# Side-chain swaps in an antibody Fv against UPF0125 protein SOFFGTOCOR_0301

The target is UPF0125 protein SOFFGTOCOR_0301 from Enterobacterales: MLYMFNIKIAYAIPEKQFLLTINTAEGSTVKEAIIASGILLLRNEINLNINKVGIYNRLAKLTDILQDGDRVEIYRKLLFTPKDFFLKNLKKIKTMK

The starting Fv, numbered sequentially along each chain, is: VH: EVQLVESGPSLVKPSQTLSLTCSVTGDSITSYFLNWIRKFPGNKLEFMGYIYGSSIFYYKPSLKSRISITRDTSKNQYFLQLNSVTAEDTATYYCARMNDTLSINTELKVYWGQGTSVTVSS VL: DIQMTQTTSSLSASLGDGITISCRASQDIKNLLNWYQQKPDGTVKLLIYYANKLASGVPSRFSGSGSGTDYSLTISNLEQEDIATYFCQQLVGFSWTFGGGTKLEIK

The two are predicted to dock like this:
């Protein structure tokens, strides 16, 4: 009976927001959590080689280790569209690794 | 070929812990959904849970207080522990390995073991 | 949990017939549905994944269809080897529940 972290996976498009919850023990990566959430099967436009990801409005790597309560955000591809809210979120994470 | 084989006791007494091993040959267990499923005497299948990657797991809520799924990648094995068993846990237990997929267009492959019968009785 | 219902618990059919097995979900499962065949000897094989995609090595007389909450497995030109129990399984979310099964007998 391991202590389980509660992790959220978020993805927003203009017409819908997805917020999925997974449970994991310590040591899981951003990539593993995204895959385990099932979001990639629900939204086939998401490609982890193209879509950027973040934690708390900071850009993250797919290999980053999760901590309890992390909210992983999958950002939409940069299209000609709703840059206002997307770009505002990116401004908060200017120093990324 | 990928093969999965369940092993463990065929008879367990009430209140004891049921411990089963799934041994996998022909491919690694790393980066796969490693499932446990059981089939009750009435032929109903129950998804029990899985372990995925290094430490992601899911347990069916009704089992969450007494189930543990773990793995040992060096032995290419994964395990089921079910505590405090009763006669209601009498079933055939299956292990099954499912690949992770990055999109709905990726081929899904699911391999099952042959199953192992477990009776919980005094 | 998402409830999966196979209302027909058993079917009888003749060699060469076509049959359809139904599976209904308690909510939209977005085509994330597998069909399995369990032979009398206990062996289980994936037939159809993601509602309508044929698994490798499965004869083309098996097909899947449906969307939303209603899904079907069709077996055409029944053969003796098709004597089995057929299960659906949904893969939405985390609790990947199964239908109650449909046993096929060849008369």
């Amino acid at each position: 009976m391991l202590y389980m972290f509660n992790i959220k996976i978020a993805y927003a498009i203009p017409e819908k927001q997805f917020l999925l919850t997974i449970n994991t023990a310590e040591g899981s990566t951003v990539k593993e959590a995204i895959i385990a959430s099932g979001i990639l099967l629900l939204r086939n436009e998401i490609n982890l080689n193209i879509n950027k990801v973040g934690i708390y409005n900071r850009l993250a790597k797919l290999t980053d280790i999760l901590q309890d309560g992390d909210r992983v955000e999958i950002y939409r591809k940069l299209l000609f569209t709703p840059k206002d809210f997307f770009l505002k979120n990116l401004k908060k994470i200017k120093t990324m690794k | 070929e990928v093969q999965l084989v369940e092993s463990g006791p065929s008879l367990v007494k009430p209140s004891q812990t049921l411990s089963l091993t799934c041994s996998v040959t022909g491919d690694s267990i790393t980066s796969y959904f490693l499932n446990w499923i059981r089939k009750f005497p009435g032929n109903k299948l129950e998804f029990m849970g899985y372990i995925y990657g290094s430490s992601i797991f899911y347990y069916k809520p009704s089992l969450k207080s007494r189930i543990s799924i773990t793995r040992d990648t060096s032995k290419n094995q994964y395990f089921l522990q079910l505590n405090s068993v009763t006669a209601e846990d009498t079933a055939t237990y299956y292990c099954a390995r499912m690949n992770d997929t990055l999109s709905i267009n990726t081929e899904l492959k699911v391999y099952w073991g042959q199953g192992t019968s477990v009776t919980v009785s005094s | 949990d998402i409830q999966m219902t196979q209302t027909t618990s058993s079917l009888s059919a003749s060699l060469g017939d076509g049959i359809t097995i139904s599976c209904r979900a308690s909510q939209d499962i977005k085509n994330l549905l597998n069909w399995y065949q369990q032979k009398p000897d206990g062996t289980v094989k994936l037939l159809i994944y993601y509602a309508n995609k044929l698994a490798s090595g499965v004869p083309s007389r098996f097909s899947g269809s449906g969307s939303g909450t209603d899904y079907s497995l069709t077996i055409s030109n029944l053969e003796q080897e098709d004597i089995a129990t057929y299960f659906c399984q949904q893969l939405v979310g985390f609790s990947w529940t199964f239908g109650g099964g449909t046993k096929l007998e060849i008369k």

All structures, and all gains or losses in binding, are computed rather than measured.

## 1. Heavy-chain Thr101→Ala

Between the parent sequence and the heavy-chain Thr101→Ala variant, the variant is predicted to bind better. In CDR-H3, Thr101 rests against target Leu41, whereas alanine only grazes target Ile35, Leu40 and Leu41. Losing a hydroxyl beside these greasy side chains could help, but the contacts show no clear reason for the gain. The variant becomes the parent sequence.

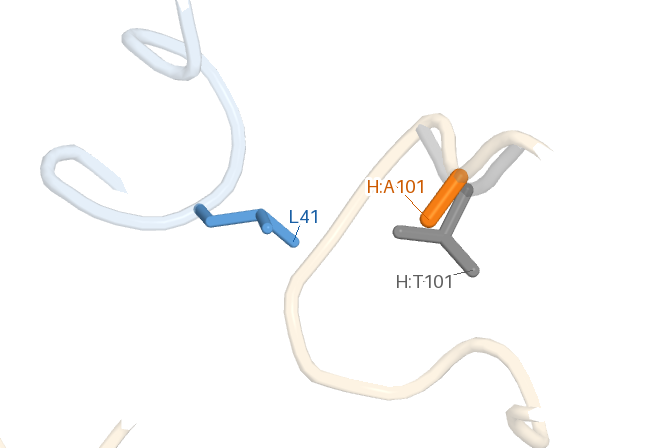
Heavy-chain Thr101→Ala near target Leu41, with the old side chain gray, the new one orange and the target blue. Only one of the repeated predictions is pictured each time, with dashes for its possible hydrogen bonds; the description keeps to bonds found in a majority of the models.

## 2. Heavy-chain Asp100→Trp/Ile104→Gln

With heavy-chain Asp100→Trp/Ile104→Gln, predicted binding worsens. Position 100 moves its contact from target Ile35 to Leu41, and position 104 trades packing on Leu41 for a hydrogen bond to its backbone. In CDR-H2, Ser54 loses its hydrogen bonds to target Glu32, Ser55 exchanges a bond to the target's Glu26 backbone for one to Ser28, and Phe57 picks up target Leu2. These CDR-H3 swaps may therefore disturb a neighboring loop. Neither is kept.

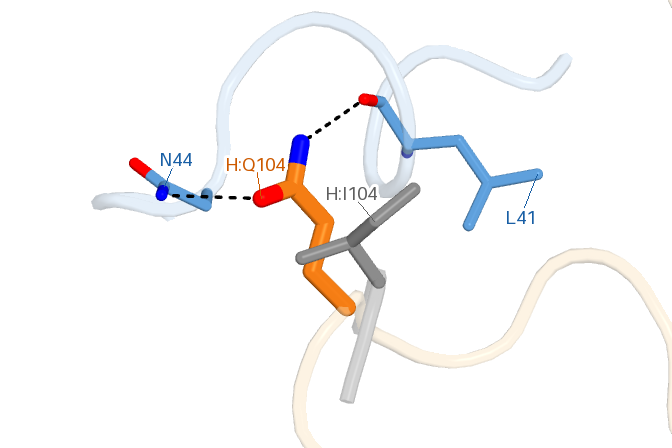
Heavy-chain Ile104→Gln beside target Leu41 and Asn44.

## 3. Heavy-chain Met98→Gln and light-chain Gly93→Leu

Heavy-chain Met98→Gln/light-chain Gly93→Leu produces tighter predicted binding than the parent sequence. Position 98 has no lasting target contact either way, while Leu93 gives CDR-L3 a new hydrophobic contact with target Leu20. Light-chain Phe94 shifts from target Ile22 and Ser37 to Ala36 and Gly38, and heavy-chain Ala101 settles against target Leu41. The gain cannot be assigned to either swap alone, and both carry forward.

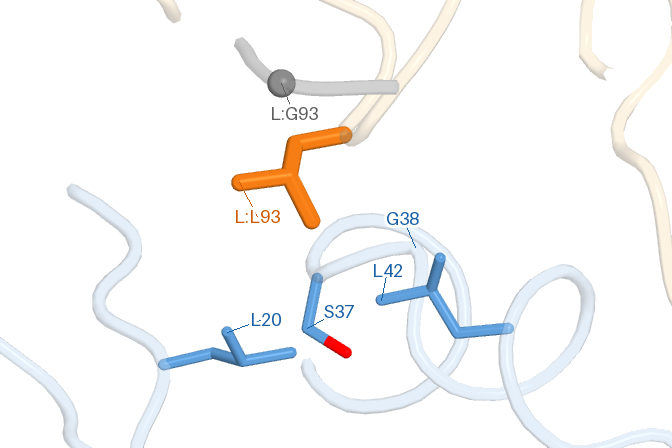
Light-chain Gly93→Leu among target Leu20, Ser37, Gly38 and Leu42.

## 4. Heavy-chain Ile104→Thr

Under heavy-chain Ile104→Thr, predicted binding is severely impaired. Ile104 lies against target Asn44 in the parent sequence, but the variant cannot be placed reliably on the target. Threonine may be too short to maintain contact here, though without a trustworthy structure that is only a guess. Isoleucine stays.

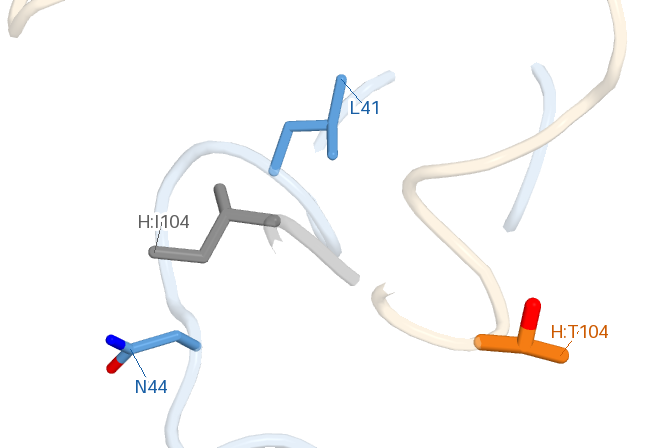
Heavy-chain Ile104→Thr laid onto the parent's pose, near target Leu41 and Asn44.

## 5. Heavy-chain Ser55→Ile

The model suggests that heavy-chain Ser55→Ile hinders recognition of the target. The Ser55 hydroxyl hydrogen-bonds to target Thr24, Ser28 and the backbone of Ala25, where a strand runs into a loop. Isoleucine keeps the main-chain bonds to Thr24 and Ala25 but cannot replace those of the hydroxyl, which probably explains the loss. Light-chain Phe94 also leaves target Ala36. The swap is dropped.

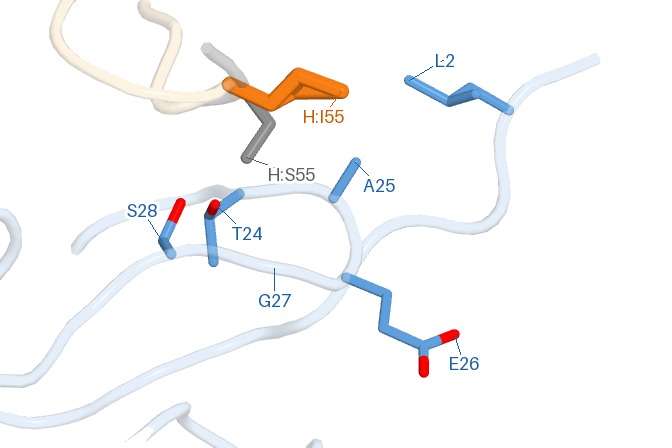
Heavy-chain Ser55→Ile beside target Leu2 and the stretch from Thr24 to Ser28.

## 6. Heavy-chain Phe33→Ser/Ser55→Phe

Compared with the parent sequence, the binder carrying heavy-chain Phe33→Ser/Ser55→Phe shows a large loss of predicted affinity. Phe33 in CDR-H1 covers Ile35 and Ala36 on a target helix, and serine holds on to neither. Phe55 spreads over target Ala25 through Ser28 but again lacks the hydroxyl's bonds, and heavy-chain Phe57 loses target Asn23. Both sites seem to receive unsuitable chemistry, one too polar and the other too greasy. Neither swap is kept.

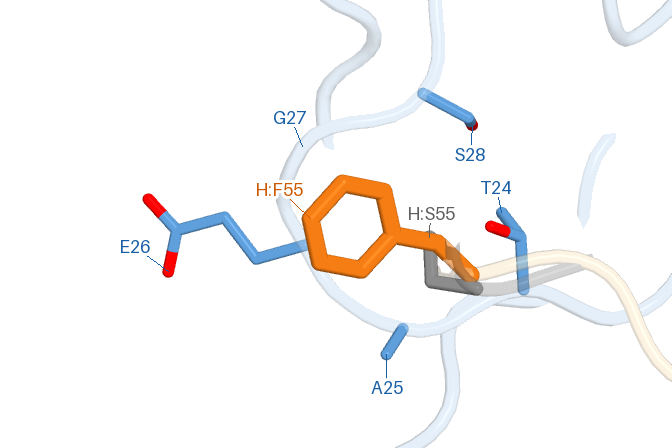
Heavy-chain Ser55→Phe against target Thr24, Ala25, Glu26, Gly27 and Ser28.

## 7. Heavy-chain Phe33→Ala and light-chain Phe94→Pro

Of the parent sequence and the heavy-chain Phe33→Ala/light-chain Phe94→Pro variant, the parent is by far the better predicted binder. Ala33 gives up target Ile35 and Ala36, Pro94 gives up target Ala36, Gly38 and Leu41, and light-chain Leu93 slips off target Leu20. Removing two rings likely uncovers much of the hydrophobic patch, though their separate costs are unknown. Both phenylalanines stay.

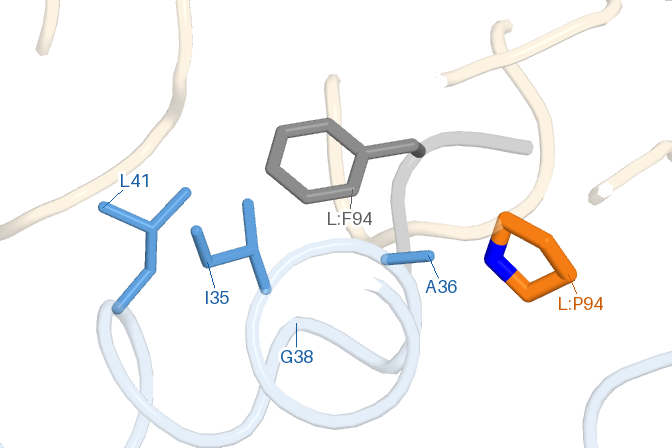
Light-chain Phe94→Pro near target Ile35, Ala36, Gly38 and Leu41.

## 8. Heavy-chain Ala101→Thr

When heavy-chain Ala101→Thr is made, predicted binding holds. Alanine sits against target Leu41, while the restored threonine only brushes target Ile35, Leu40 and Leu41. Reversing step 1 thus costs nothing evident, so alanine's advantage may be modest or depend on the surrounding sequence. Ala101 remains.

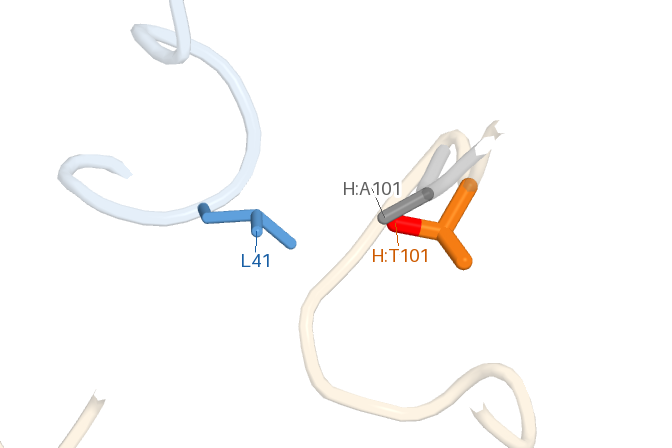
Heavy-chain Ala101→Thr next to target Leu41.

## 9. Light-chain Leu32→Ile

Light-chain Leu32→Ile gives predicted binding equivalent to that of the parent sequence. Both isomers pack against target Leu41 from CDR-L1, suggesting that this contact is indifferent to where the side chain branches. Leucine is retained.

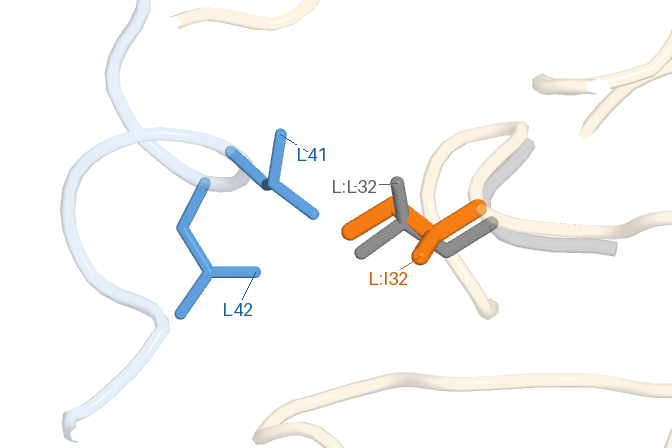
Light-chain Leu32→Ile beside target Leu41 and Leu42.

## 10. Heavy-chain Tyr52→Leu and light-chain Leu93→Met

Under heavy-chain Tyr52→Leu/light-chain Leu93→Met, modelled binding is badly impaired. In the parent sequence, Tyr52 in CDR-H2 spans target Glu32, Ile35 and Ala36, and Leu93 meets target Leu20. The variant has no dependable placement, so its contacts cannot be read. Losing the broad ring is a plausible cause, but methionine is not cleared. Both swaps are discarded.

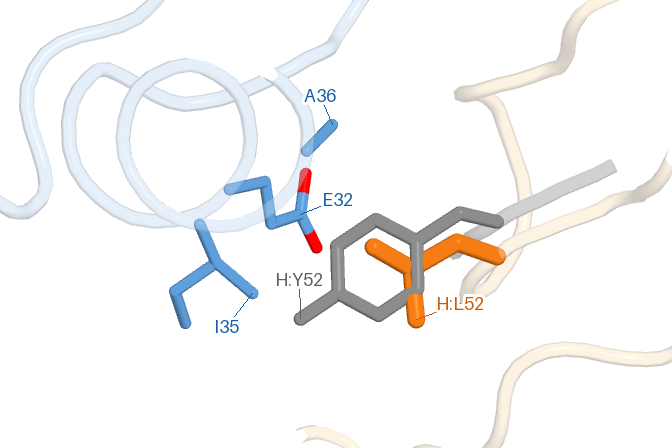
Heavy-chain Tyr52→Leu with target Glu32, Ile35 and Ala36.

## 11. Heavy-chain Ile104→Gln

The model suggests that heavy-chain Ile104→Gln leaves recognition about the same. Packing on target Asn44 gives way to a hydrogen bond with the backbone of target Leu41. Glutamine's length may let it find a partner that threonine could not, so polarity alone is unlikely to explain step 4. The result also points to Trp100 as the problem in step 2, although the parent has since changed. Ile104 stays.

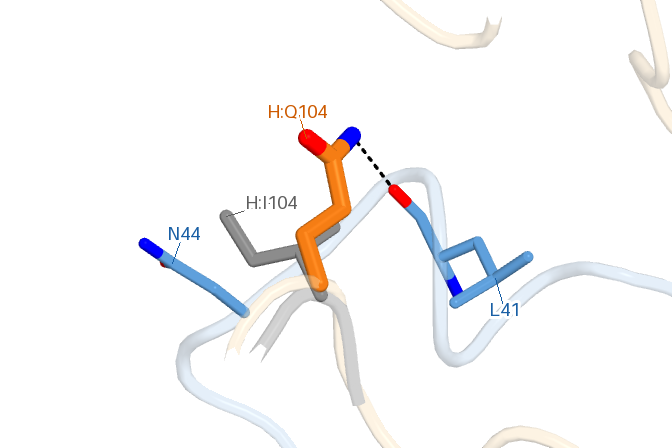
Heavy-chain Ile104→Gln near target Leu41 and Asn44.

## 12. Heavy-chain Leu102→Ile and light-chain Lys30→Phe

The binder carrying heavy-chain Leu102→Ile/light-chain Lys30→Phe shows essentially no change in predicted affinity. Ile102 takes over leucine's contact with target Ile35, and Phe30 leans on target Leu42, which lysine only skims. The extra hydrophobic contact brings no evident benefit in this pairing, and the parent sequence stands.

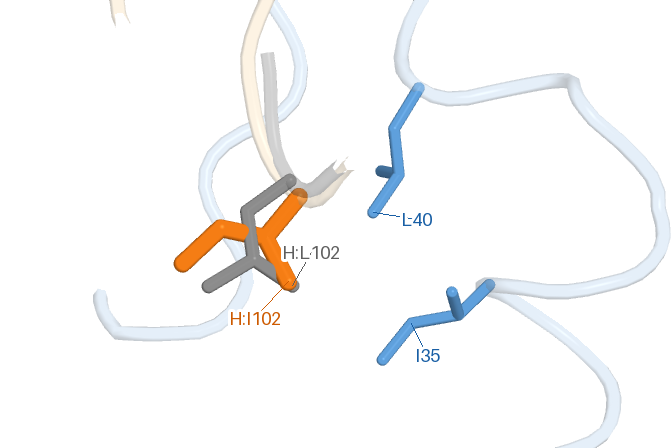
Heavy-chain Leu102→Ile beside target Ile35 and Leu40.

## 13. Light-chain Leu93→Gly/Ser95→Lys

Of the parent sequence and the light-chain Leu93→Gly/Ser95→Lys variant, the better predicted binder is the variant. Glycine gives up target Leu20 and only skirts target Ala36, Ser37 and Gly38. Lys95 faintly touches target Thr21, where serine had no stable contact. These contacts do not explain the gain, but the Leu20 contact is evidently dispensable. Both swaps enter the parent sequence.

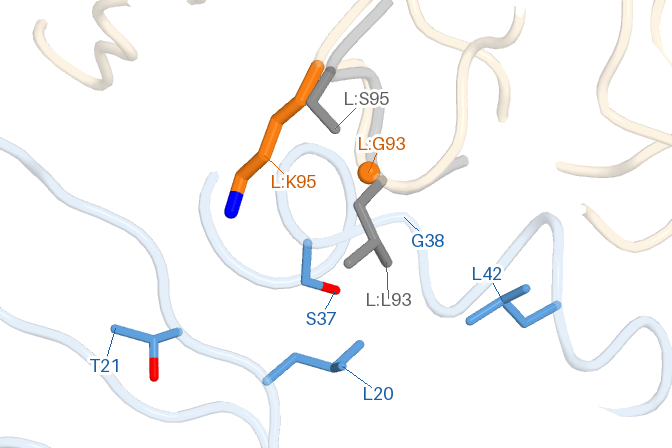
Light-chain Leu93→Gly/Ser95→Lys with target Leu20, Thr21, Ser37, Gly38 and Leu42.

## 14. Heavy-chain Leu102→Ile and light-chain Leu32→Ile

With heavy-chain Leu102→Ile/light-chain Leu32→Ile, computed binding holds. Position 102 still meets target Ile35, and position 32 keeps target Leu41 while adding Leu42. As in steps 9 and 12, either aliphatic isomer seems to serve. The leucines remain.

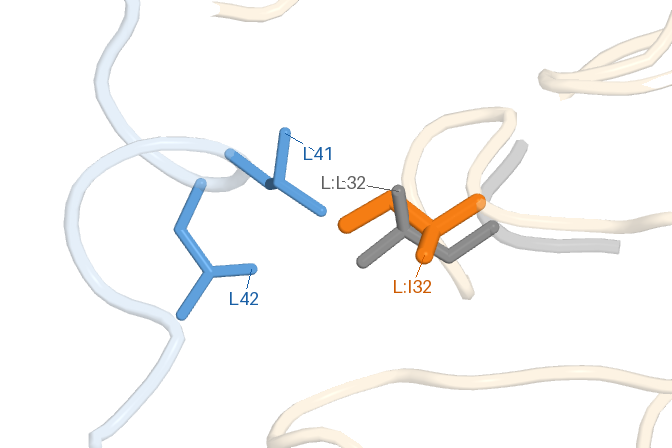
Light-chain Leu32→Ile against target Leu41 and Leu42.

## 15. Heavy-chain Ile56→Tyr and light-chain Gly93→Asn

Heavy-chain Ile56→Tyr/light-chain Gly93→Asn produces much looser predicted binding. Ile56 nestles between target strand and helix, touching Ile22, Thr24, Ser28, Glu32, Ala33 and Ala36. Tyrosine retains only Ile22, Thr24 and Ala36. Heavy-chain Tyr52 also loses target Ala36, and Ser55 loses its bonds to target Thr24 while gaining one to the Ser28 backbone.

Asn93 makes the same faint contacts as glycine, so the likelier cause is a ring too bulky for the niche at position 56. Neither swap is kept.

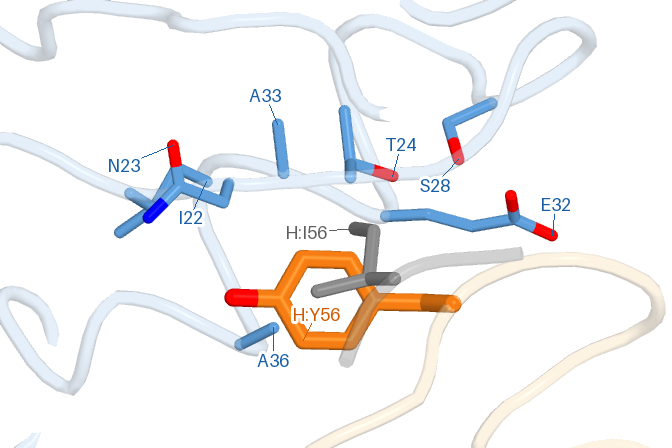
Heavy-chain Ile56→Tyr among target Ile22, Thr24, Ser28, Glu32, Ala33 and Ala36.

## 16. Heavy-chain Tyr52→Arg and light-chain Tyr50→Asn

Under heavy-chain Tyr52→Arg/light-chain Tyr50→Asn, predicted binding is strongly impaired. Arg52 forms a salt bridge with target Glu32 but abandons tyrosine's packing on the helix, and Asn50 in CDR-L2 loses target Leu41. On the heavy chain, Ser54 no longer bonds to target Glu32, and Phe33 leaves target Ile35 as Asp100 moves onto it. One charge pair apparently cannot repay these losses. Both tyrosines stay.

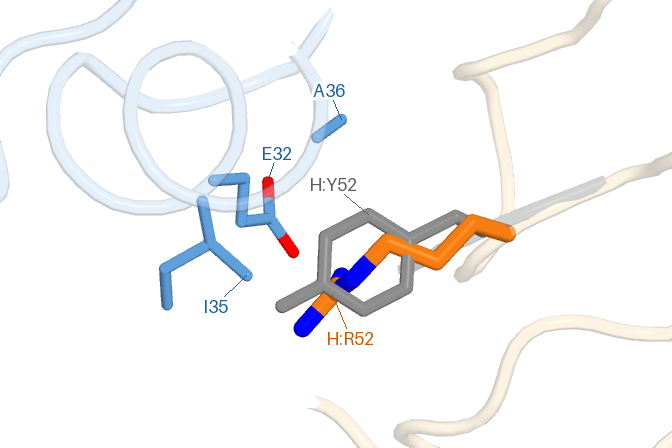
Heavy-chain Tyr52→Arg facing target Glu32, Ile35 and Ala36.

## 17. Heavy-chain Tyr50→Trp and light-chain Gly93→Trp

The model suggests that heavy-chain Tyr50→Trp/light-chain Gly93→Trp has little effect on recognition. Trp50 firms up a marginal contact with target Ala36, and Trp93 reaches target Phe18, Leu20, Gly38, Ile39 and Leu42. Light-chain Phe94, however, loses target Ala36. There is room for large rings here, but a wider footprint need not bring better predicted binding. The parent sequence is unchanged.

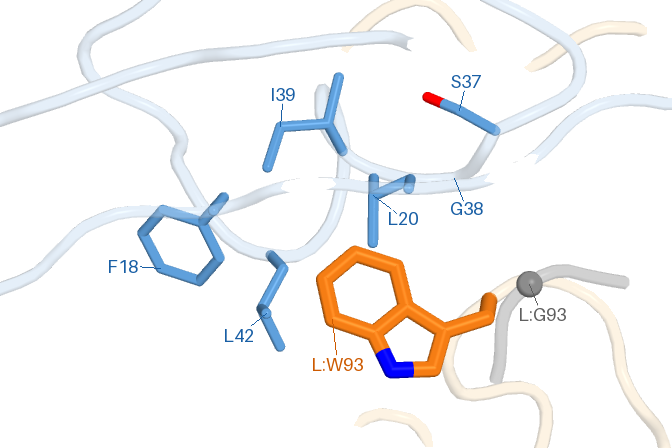
Light-chain Gly93→Trp among target Phe18, Leu20, Ser37, Gly38, Ile39 and Leu42.

## 18. Heavy-chain Tyr52→Asp and light-chain Gly93→Thr

Compared with the parent sequence, the binder carrying heavy-chain Tyr52→Asp/light-chain Gly93→Thr shows a steep loss of predicted affinity. No credible bound arrangement emerges. Aspartate would remove the ring from target Ile35 and Ala36 and put a negative charge near target Glu32. Since light-chain position 93 accommodates very different sizes, Asp52 is the stronger suspect. Both swaps are dropped.

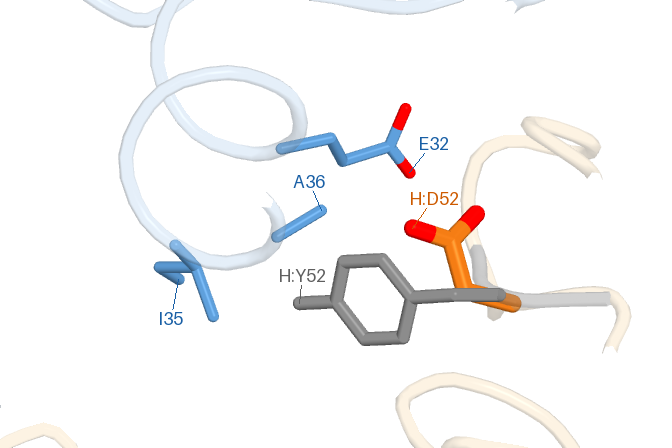
Heavy-chain Tyr52→Asp laid onto the parent's pose, near target Glu32, Ile35 and Ala36.

## What this target wants

The best design is the one from step 13: VH: EVQLVESGPSLVKPSQTLSLTCSVTGDSITSYFLNWIRKFPGNKLEFMGYIYGSSIFYYKPSLKSRISITRDTSKNQYFLQLNSVTAEDTATYYCARQNDALSINTELKVYWGQGTSVTVSS VL: DIQMTQTTSSLSASLGDGITISCRASQDIKNLLNWYQQKPDGTVKLLIYYANKLASGVPSRFSGSGSGTDYSLTISNLEQEDIATYFCQQLVGFKWTFGGGTKLEIK

It carries heavy-chain Met98→Gln/Thr101→Ala and light-chain Ser95→Lys. Its interface is modelled with confidence, and it is predicted to bind far better than the starting Fv, although these swaps make little direct contact.

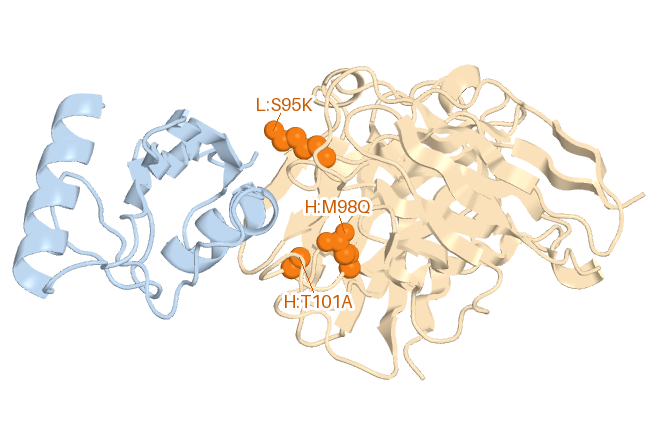
The whole final complex, with the target pale blue, the binder pale orange and side chains that differ from the start as orange spheres.

The predictions favor an intact heavy-chain CDR-H2. Ser54 bonds to target Glu32, Ser55 supplies a small hydroxyl for target Thr24 through Ser28, and Ile56 fits a compact hydrophobic side chain between strand and helix. Phe57 pairs its backbone with target Asn23 and packs on Met4.

They also favor aromatic cover of the target's hydrophobic patch: heavy-chain Phe33 and Tyr52 over Ile35 and Ala36, and light-chain Tyr50 and Phe94 at Leu41. Every variant that loses one of these rings fares far worse, though each carries a second swap.

Heavy-chain position 102 and light-chain position 32 accept leucine or isoleucine, heavy-chain 101 accepts alanine or threonine, and heavy-chain 104 accepts isoleucine or glutamine. Light-chain 93 needs no side chain at all. On the heavy chain, the predictions argue against threonine at 104 and hydrophobic replacements for Ser55 and, less directly, against tryptophan at 100, tyrosine at 56 and a charge in place of Tyr52.